# Fitting a minibinder to a bacterial MerR HTH family regulatory protein

This site on a bacterial MerR HTH family regulatory protein posed a mixed chemical problem: a strand edge offering backbone hydrogen bonds, hydrophobic side chains beside it, and charged helices nearby. A 66-residue minibinder had to accommodate all three. Every structure was modelled, and every effect on binding was predicted from those models rather than measured.

Target: MKYSVRTIEHEYSPSEVARVSGVSTSLQRDWRRRDVIKGRTDGWNKYDLSDVIRMTVMRAFTQSGISLETAESVSNLAVLPVIDELVRWDGVAVFTGDQLSAEQMERIRGAHVRGASGDEQFTFVALPEDEEGASAARLRNLADGERIMGMSGNFYGIALAHDLLAHRIAKLSPLPIIRFDVEVTAP

Starting binder: MSLEIARREKKGGWFWFLYLDDDDDEARLGAVIIFSKDASDEEIEKALEKIAKRYEKLGFKVKISS

This is the structural model for those sequences.
Amino acid sequence: MKYSVRTIEHEYSPSEVARVSGVSTSLQRDWRRRDVIKGRTDGWNKYDLSDVIRMTVMRAFTQSGISLETAESVSNLAVLPVIDELVRWDGVAVFTGDQLSAEQMERIRGAHVRGASGDEQFTFVALPEDEEGASAARLRNLADGERIMGMSGNFYGIALAHDLLAHRIAKLSPLPIIRFDVEVTAP
Amino acid sequence: MSLEIARREKKGGWFWFLYLDDDDDEARLGAVIIFSKDASDEEIEKALEKIAKRYEKLGFKVKISS
């Protein structure tokens, strides 16, 4: 059986982004002026899902005392892992159109997040006490973070769990966030 | 403005969490505070006090729950 898939993601308004990410519409305007986020210019701004993930991460890190520029530069680390969580949740990612088998649907979900490491659970930033420079990584688990802190001599780190980020985004977003529209093209 | 630092279970272990807003529990934005594996309980306790003071200087009222 042959089929085609069209992927349709929810386009977020500024008010939806404010609800989901905690980044107010006034703060969104400030971040656009500072070139740390890119919205559609002039008139009505719309954000895609990866924008929302990055802004949720940026808000969490800046409220943890990390500079906006550093938070922006590391925010991409969480994008694919959070989407990988979201595509597997009923009602968040849905299939429409012609019916597929469970195996075919799983292949479509996997292709959508190709490159995601399924075993990396956290996006992590290490903070020196009185030294410049933060470092960032994805972590499989928190014990790896503790080991890295012991090796680096950094004071403490901040880790954002990809599953908790995904839960927040799914709970606060209009649903579905992702739709896979399927057309069977050959028997 | 209030922040909470609380000990919570995650993936079979107990960790210190920094809760960054007052959203409901299911959507509450929180982060795990990670210390060196070599840190003693006394070192962690002192570090939590330093972290709380840092946020107090930024204008937050900080609650620590264990």

Swaps are always in the binder, and the contact partners named are the target's.

## Round 1: V32I

Val32, on the binder's third strand, touched Leu142 and paired backbones with Ala159. Computed binding went up with isoleucine, and this design became the current lead. Ile32 kept those contacts and added packing against Phe122 and Ala159. Its extra carbon probably filled hydrophobic space while preserving a strand-friendly branched shape.

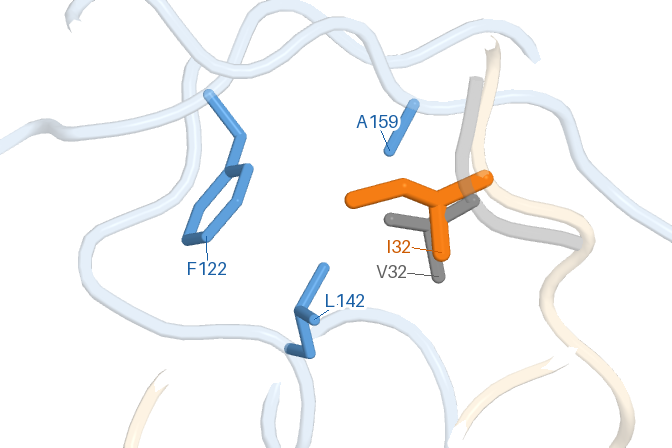
V32I beside target Phe122, Leu142 and Ala159, with the old side chain gray, the new one orange and target residues blue. Throughout, dashed lines are the polar contacts of just the one model drawn; the description keeps to bonds found in a majority of the models.

## Round 2: L29V+I34M

Loop residue Leu29 lay against Leu164, Leu165 and Arg168. Strand residue Ile34 paired backbones with Gly157 and touched it, Phe124, Leu142, Gly145, Glu146 and Ala159. The variant scored far below the current lead. No reliable binding arrangement emerged, leaving the individual effects unresolved.

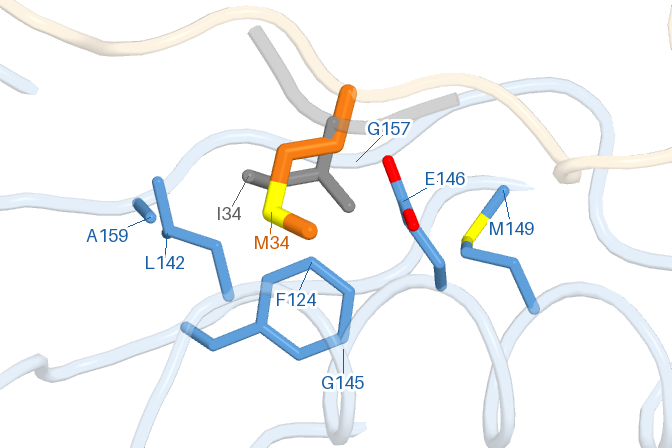
I34M near target Phe124, Leu142, Gly145, Glu146 and Ala159.

## Round 3: L18F+K50E

Leu18, on the second strand, grazed Ser64, while helical Lys50 touched Phe155 and formed a salt bridge with Glu129. Computed binding fell sharply. Phe18 rested against Ser64, but Glu50 found no lasting partner. Reversing the charge near target Glu129 may have hurt, though the bulkier ring could also have contributed.

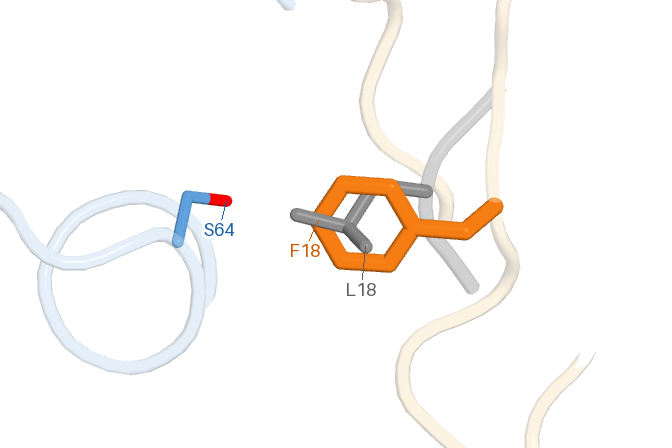
L18F beside target Ser64.

## Round 4: L18N

Leu18, with its marginal Ser64 contact, was swapped alone. The result scored far below the current lead. Asn18 made no stable contact, and the binder shifted, separating its Phe15 from target Leu142. Leucine may have supported the binder's fold or seating in a way that polar asparagine could not.

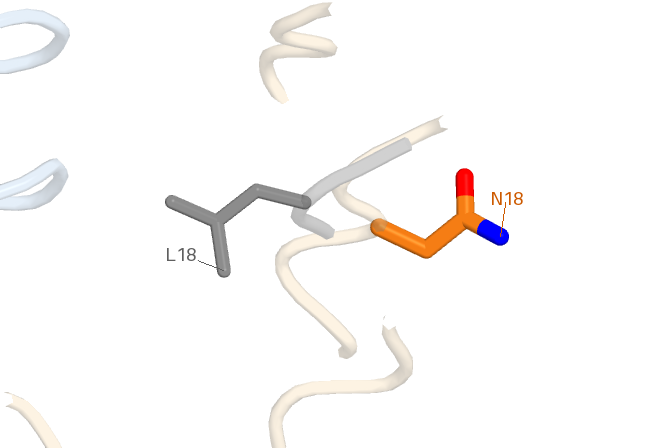
L18N, with the old binder overlaid on the new pose and no target residue close enough to draw.

## Round 5: Y55K

Helical Tyr55 hydrogen-bonded to the backbones of Gln63, Ser64 and Gly65. With lysine, computed binding went down. Lys55 lay against Gln63 and Ser64 but bonded only to Gln63. A rigid ring probably held a polar tip against this helix end better than a flexible chain did.

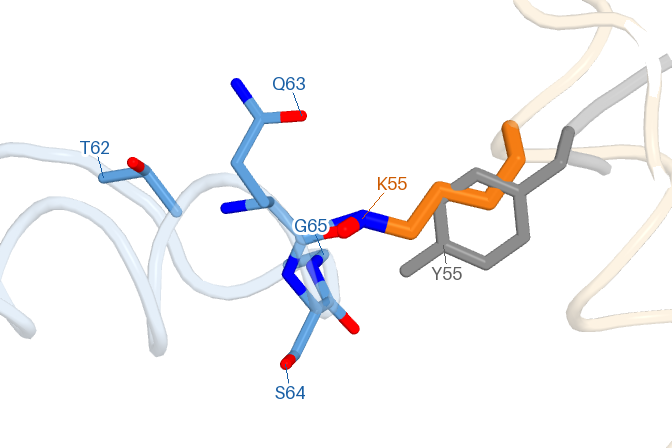
Y55K near target Gln63, Ser64 and Gly65.

## Round 6: F17Y+L29R

Strand residue Phe17 brushed Leu164, and Leu29 touched Leu164, Leu165 and Arg168. The pair scored below the current lead. Neither new side chain held a target contact. Arginine was plausibly a poor match for the target's leucines and positive Arg168, but its effect was not isolated.

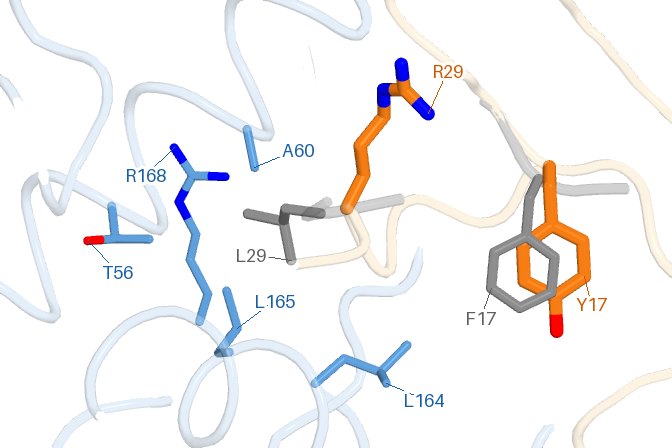
L29R and F17Y near target Leu164, Leu165 and Arg168.

## Round 7: L20A+I34M

Loop residue Leu20 rested on Gln63, and Ile34 occupied the patch around Phe124 and Leu142. Computed binding declined. Ala20 scarcely reached Gln63, while Met34 kept the strand pairing but lost Ala159. Either the shorter loop side chain or methionine's flexibility could have been responsible.

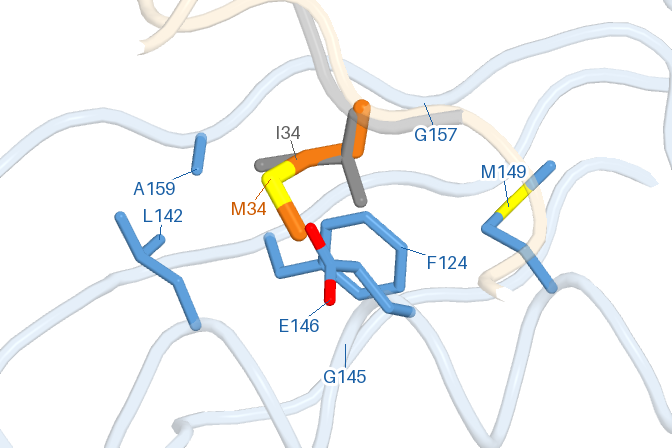
I34M among target Phe124, Leu142, Gly157 and Ala159.

## Round 8: A27Y+I33T

Loop residue Ala27 touched Leu172 and bonded through its backbone to Arg168; strand residue Ile33 lay against Tyr156. The design scored far below the current lead, and its placement was uncertain. Crowding at position 27 and reduced hydrophobicity at position 33 were both possible causes.

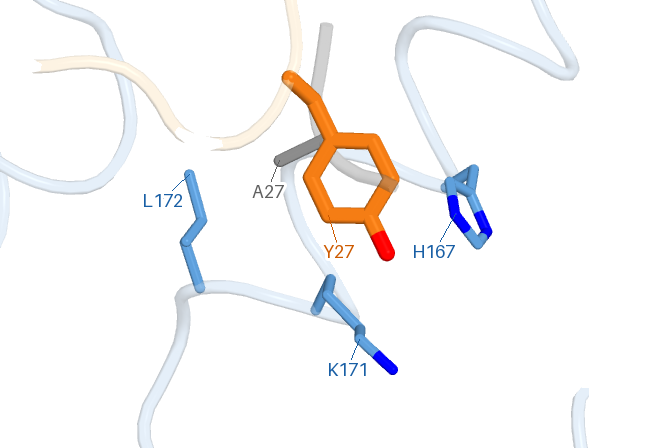
A27Y near target His167, Lys171 and Leu172.

## Round 9: G30A+I34V

Gly30, on the third strand, had no regular partner, while Ile34 spanned the patch from Phe124 to Ala159. Computed binding rose, and both swaps joined V32I in the current lead.

Ala30 brushed Leu160. Val34 kept Phe124, Gly145, Glu146 and the Gly157 backbone bond, but no longer reached Leu142 or Ala159. Binder Leu29 traded target Leu164 and Leu165 for Arg59 and Ala60. Alanine may have stiffened the strand, or valine eased its fit; neither could be credited alone.

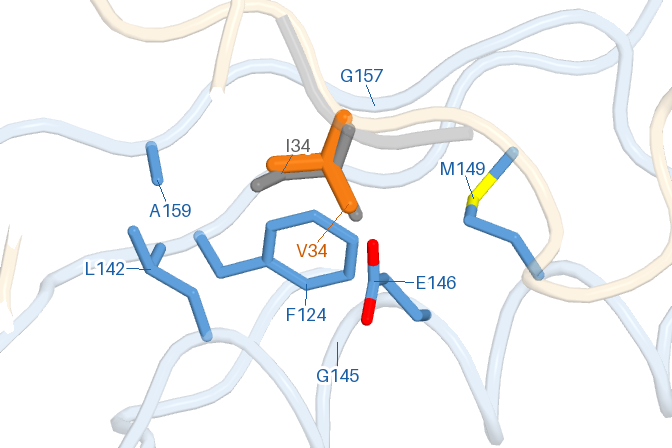
I34V beside target Phe124, Gly145, Glu146 and Gly157.

## Round 10: K11D

Loop residue Lys11 hydrogen-bonded to Gln121. Aspartate scored below the current lead. Asp11 only skimmed Asn141 and Leu142, and binder Lys10 lost its salt bridge to target Asp163. A short, acidic side chain probably could not replace lysine's reach and hydrogen-bond donation.

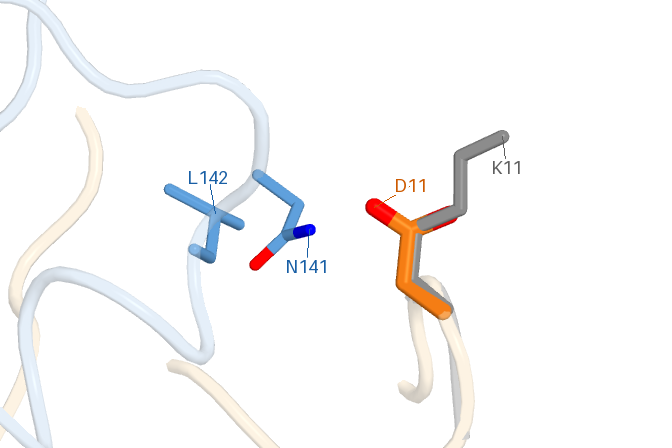
K11D near target Asn141 and Leu142, with the old binder overlaid on the new pose.

## Round 11: D38K+L58N

Neither loop residue Asp38 nor helical Leu58 consistently touched the target. Computed binding went down. Their replacements also stayed out of contact, so the interface offered little explanation; an effect on the binder's own fold was possible.

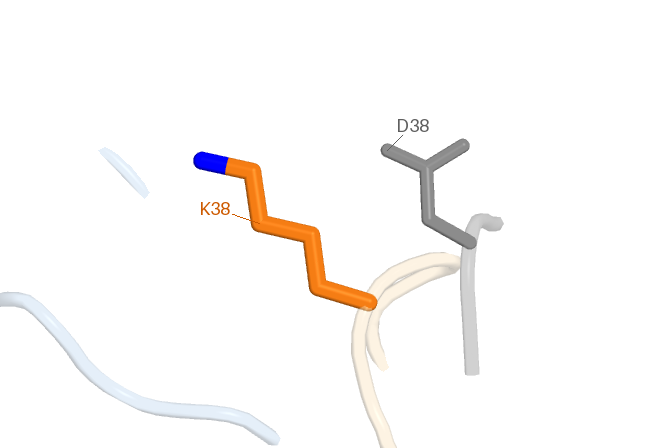
D38K, with no target residue close enough to draw.

## Round 12: R54S

Helical Arg54 made only glancing contact with Gly65. Serine sent computed binding steeply down. Ser54 had no lasting partner, and binder Lys10, Leu18 and Leu20 lost contacts elsewhere. Arginine may have helped seat the binder, although its own contact did not explain so large a drop.

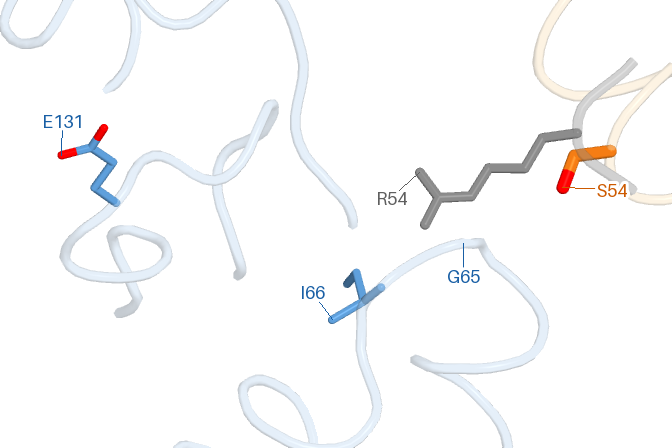
R54S near target Gly65, Ile66 and Glu131.

## Round 13: E26Q

Loop residue Glu26 formed a salt bridge with Lys171, touched His167 and bonded to it through the backbone. Glutamine scored about level with the current lead and was not kept. Gln26 merely brushed His167, suggesting that the salt bridge, perhaps exposed to water, added little.

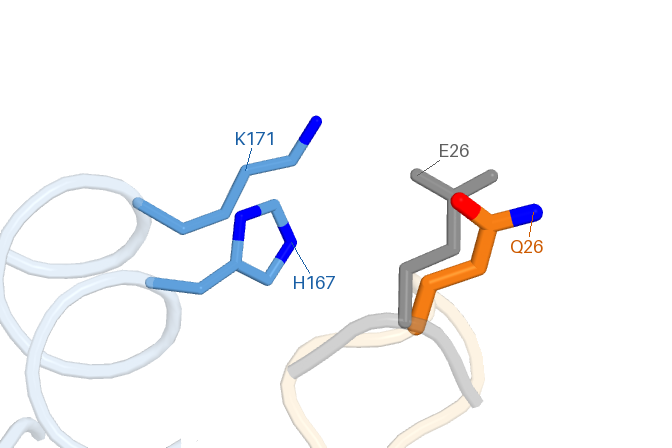
E26Q beside target His167 and Lys171.

## Round 14: S36P+R54S

Ser36, just past the third strand, touched Met149, and Arg54 grazed Gly65. Together the swaps scored far below the current lead. Pro36 retained Met149, while Ser54 made no stable contact. R54S had already been costly alone, so proline's share remained unclear.

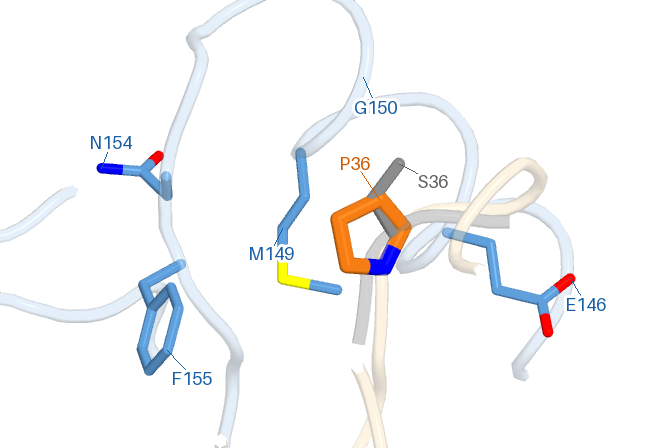
S36P near target Glu146, Met149 and Phe155.

## Round 15: E26D+I33G

Glu26 engaged His167 and Lys171, and Ile33 lay against Tyr156. Computed binding dropped heavily, with no dependable placement of the binder. Glycine removed a hydrophobic side chain and probably loosened the strand. Since position 26 had tolerated glutamine, I33G was the likelier cause, though unproven.

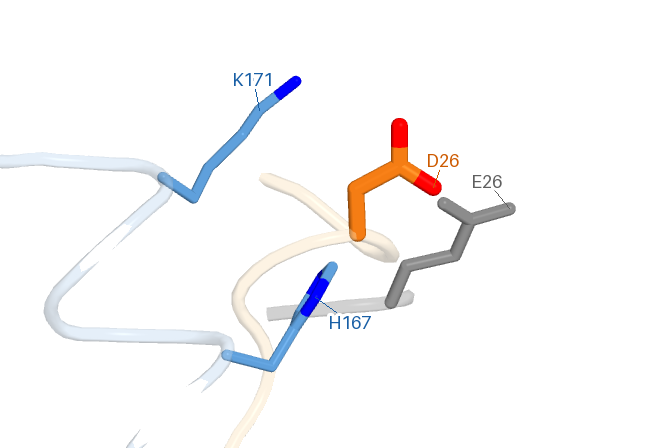
E26D near target His167 and Lys171.

## Round 16: D21E+S36T

Loop residue Asp21 formed a salt bridge with Arg168, and Ser36 touched Met149. The variant scored far below the current lead. Yet Glu21 bridged both Arg59 and Arg168, and Thr36 lay against Phe155 and paired backbones with it. Binder Lys37 lost its backbone bond to target Glu146, hinting that the added contacts came with an unfavorable loop rearrangement.

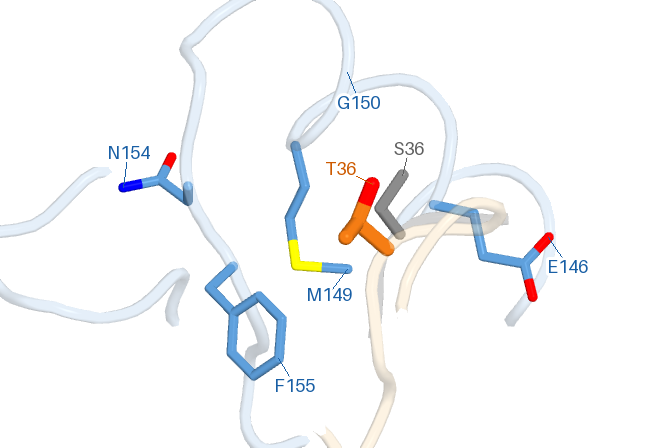
S36T near target Glu146, Met149 and Phe155.

## Round 17: K11D+G13K

Lys11 bonded to Gln121, while Gly13, on the second strand, had no consistent partner. Computed binding held roughly steady, and the current lead stayed. Asp11 only grazed Gln121 and Phe122, but Lys13 formed a salt bridge with Glu146. Because K11D alone had scored lower, G13K appeared to compensate, perhaps through this charge pair.

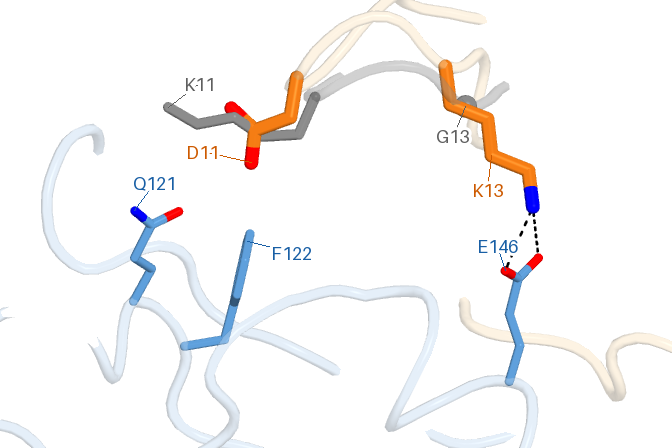
K11D and G13K near target Gln121, Phe122 and Glu146.

## Round 18: S36P

Ser36, which touched Met149, was swapped alone. Proline scored far below the current lead. Pro36 still touched Met149, so the direct contact did not explain the loss. Its ring may have forced an unsuitable backbone shape at the strand's exit.

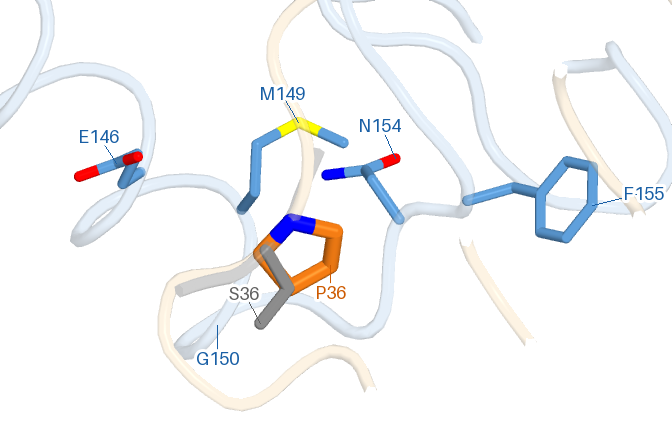
S36P beside target Met149 and Phe155.

## What the predictions favor

The best design came from round 9 and carried G30A+V32I+I34V. It scored far above the starting binder, with a confidently modelled interface.

Final binder: MSLEIARREKKGGWFWFLYLDDDDDEARLAAIIVFSKDASDEEIEKALEKIAKRYEKLGFKVKISS

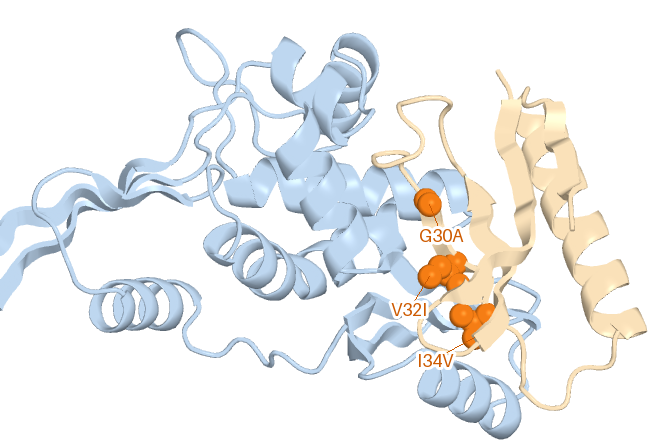
The final complex, with the target pale blue, the binder pale orange and side chains that differ from the start as orange spheres.

The predictions favored a binder strand paired with target Gly157 and Ala159 and carrying branched hydrophobic side chains. Ile32 reached Phe122 and Leu142, Ile33 covered Tyr156, and Val34, introduced together with Ala30, met Phe124. Variants with Met34, Thr33, Gly33 or a replacement for Leu29 all scored lower, though each carried another swap.

Around that strand, the models favored keeping binder Leu18, Arg54 and Tyr55 near target Gln63 to Gly65, and Ser36 beside target Met149. Binder Lys11 suited target Gln121, and acidic binder residues faced target Arg168, while the charge at binder position 26 appeared dispensable.

The clearest swaps to avoid were L18N, R54S and S36P, followed by Y55K and an uncompensated K11D. Extra contacts did not guarantee better computed binding, and residues that scarcely touched the target could still be costly to replace.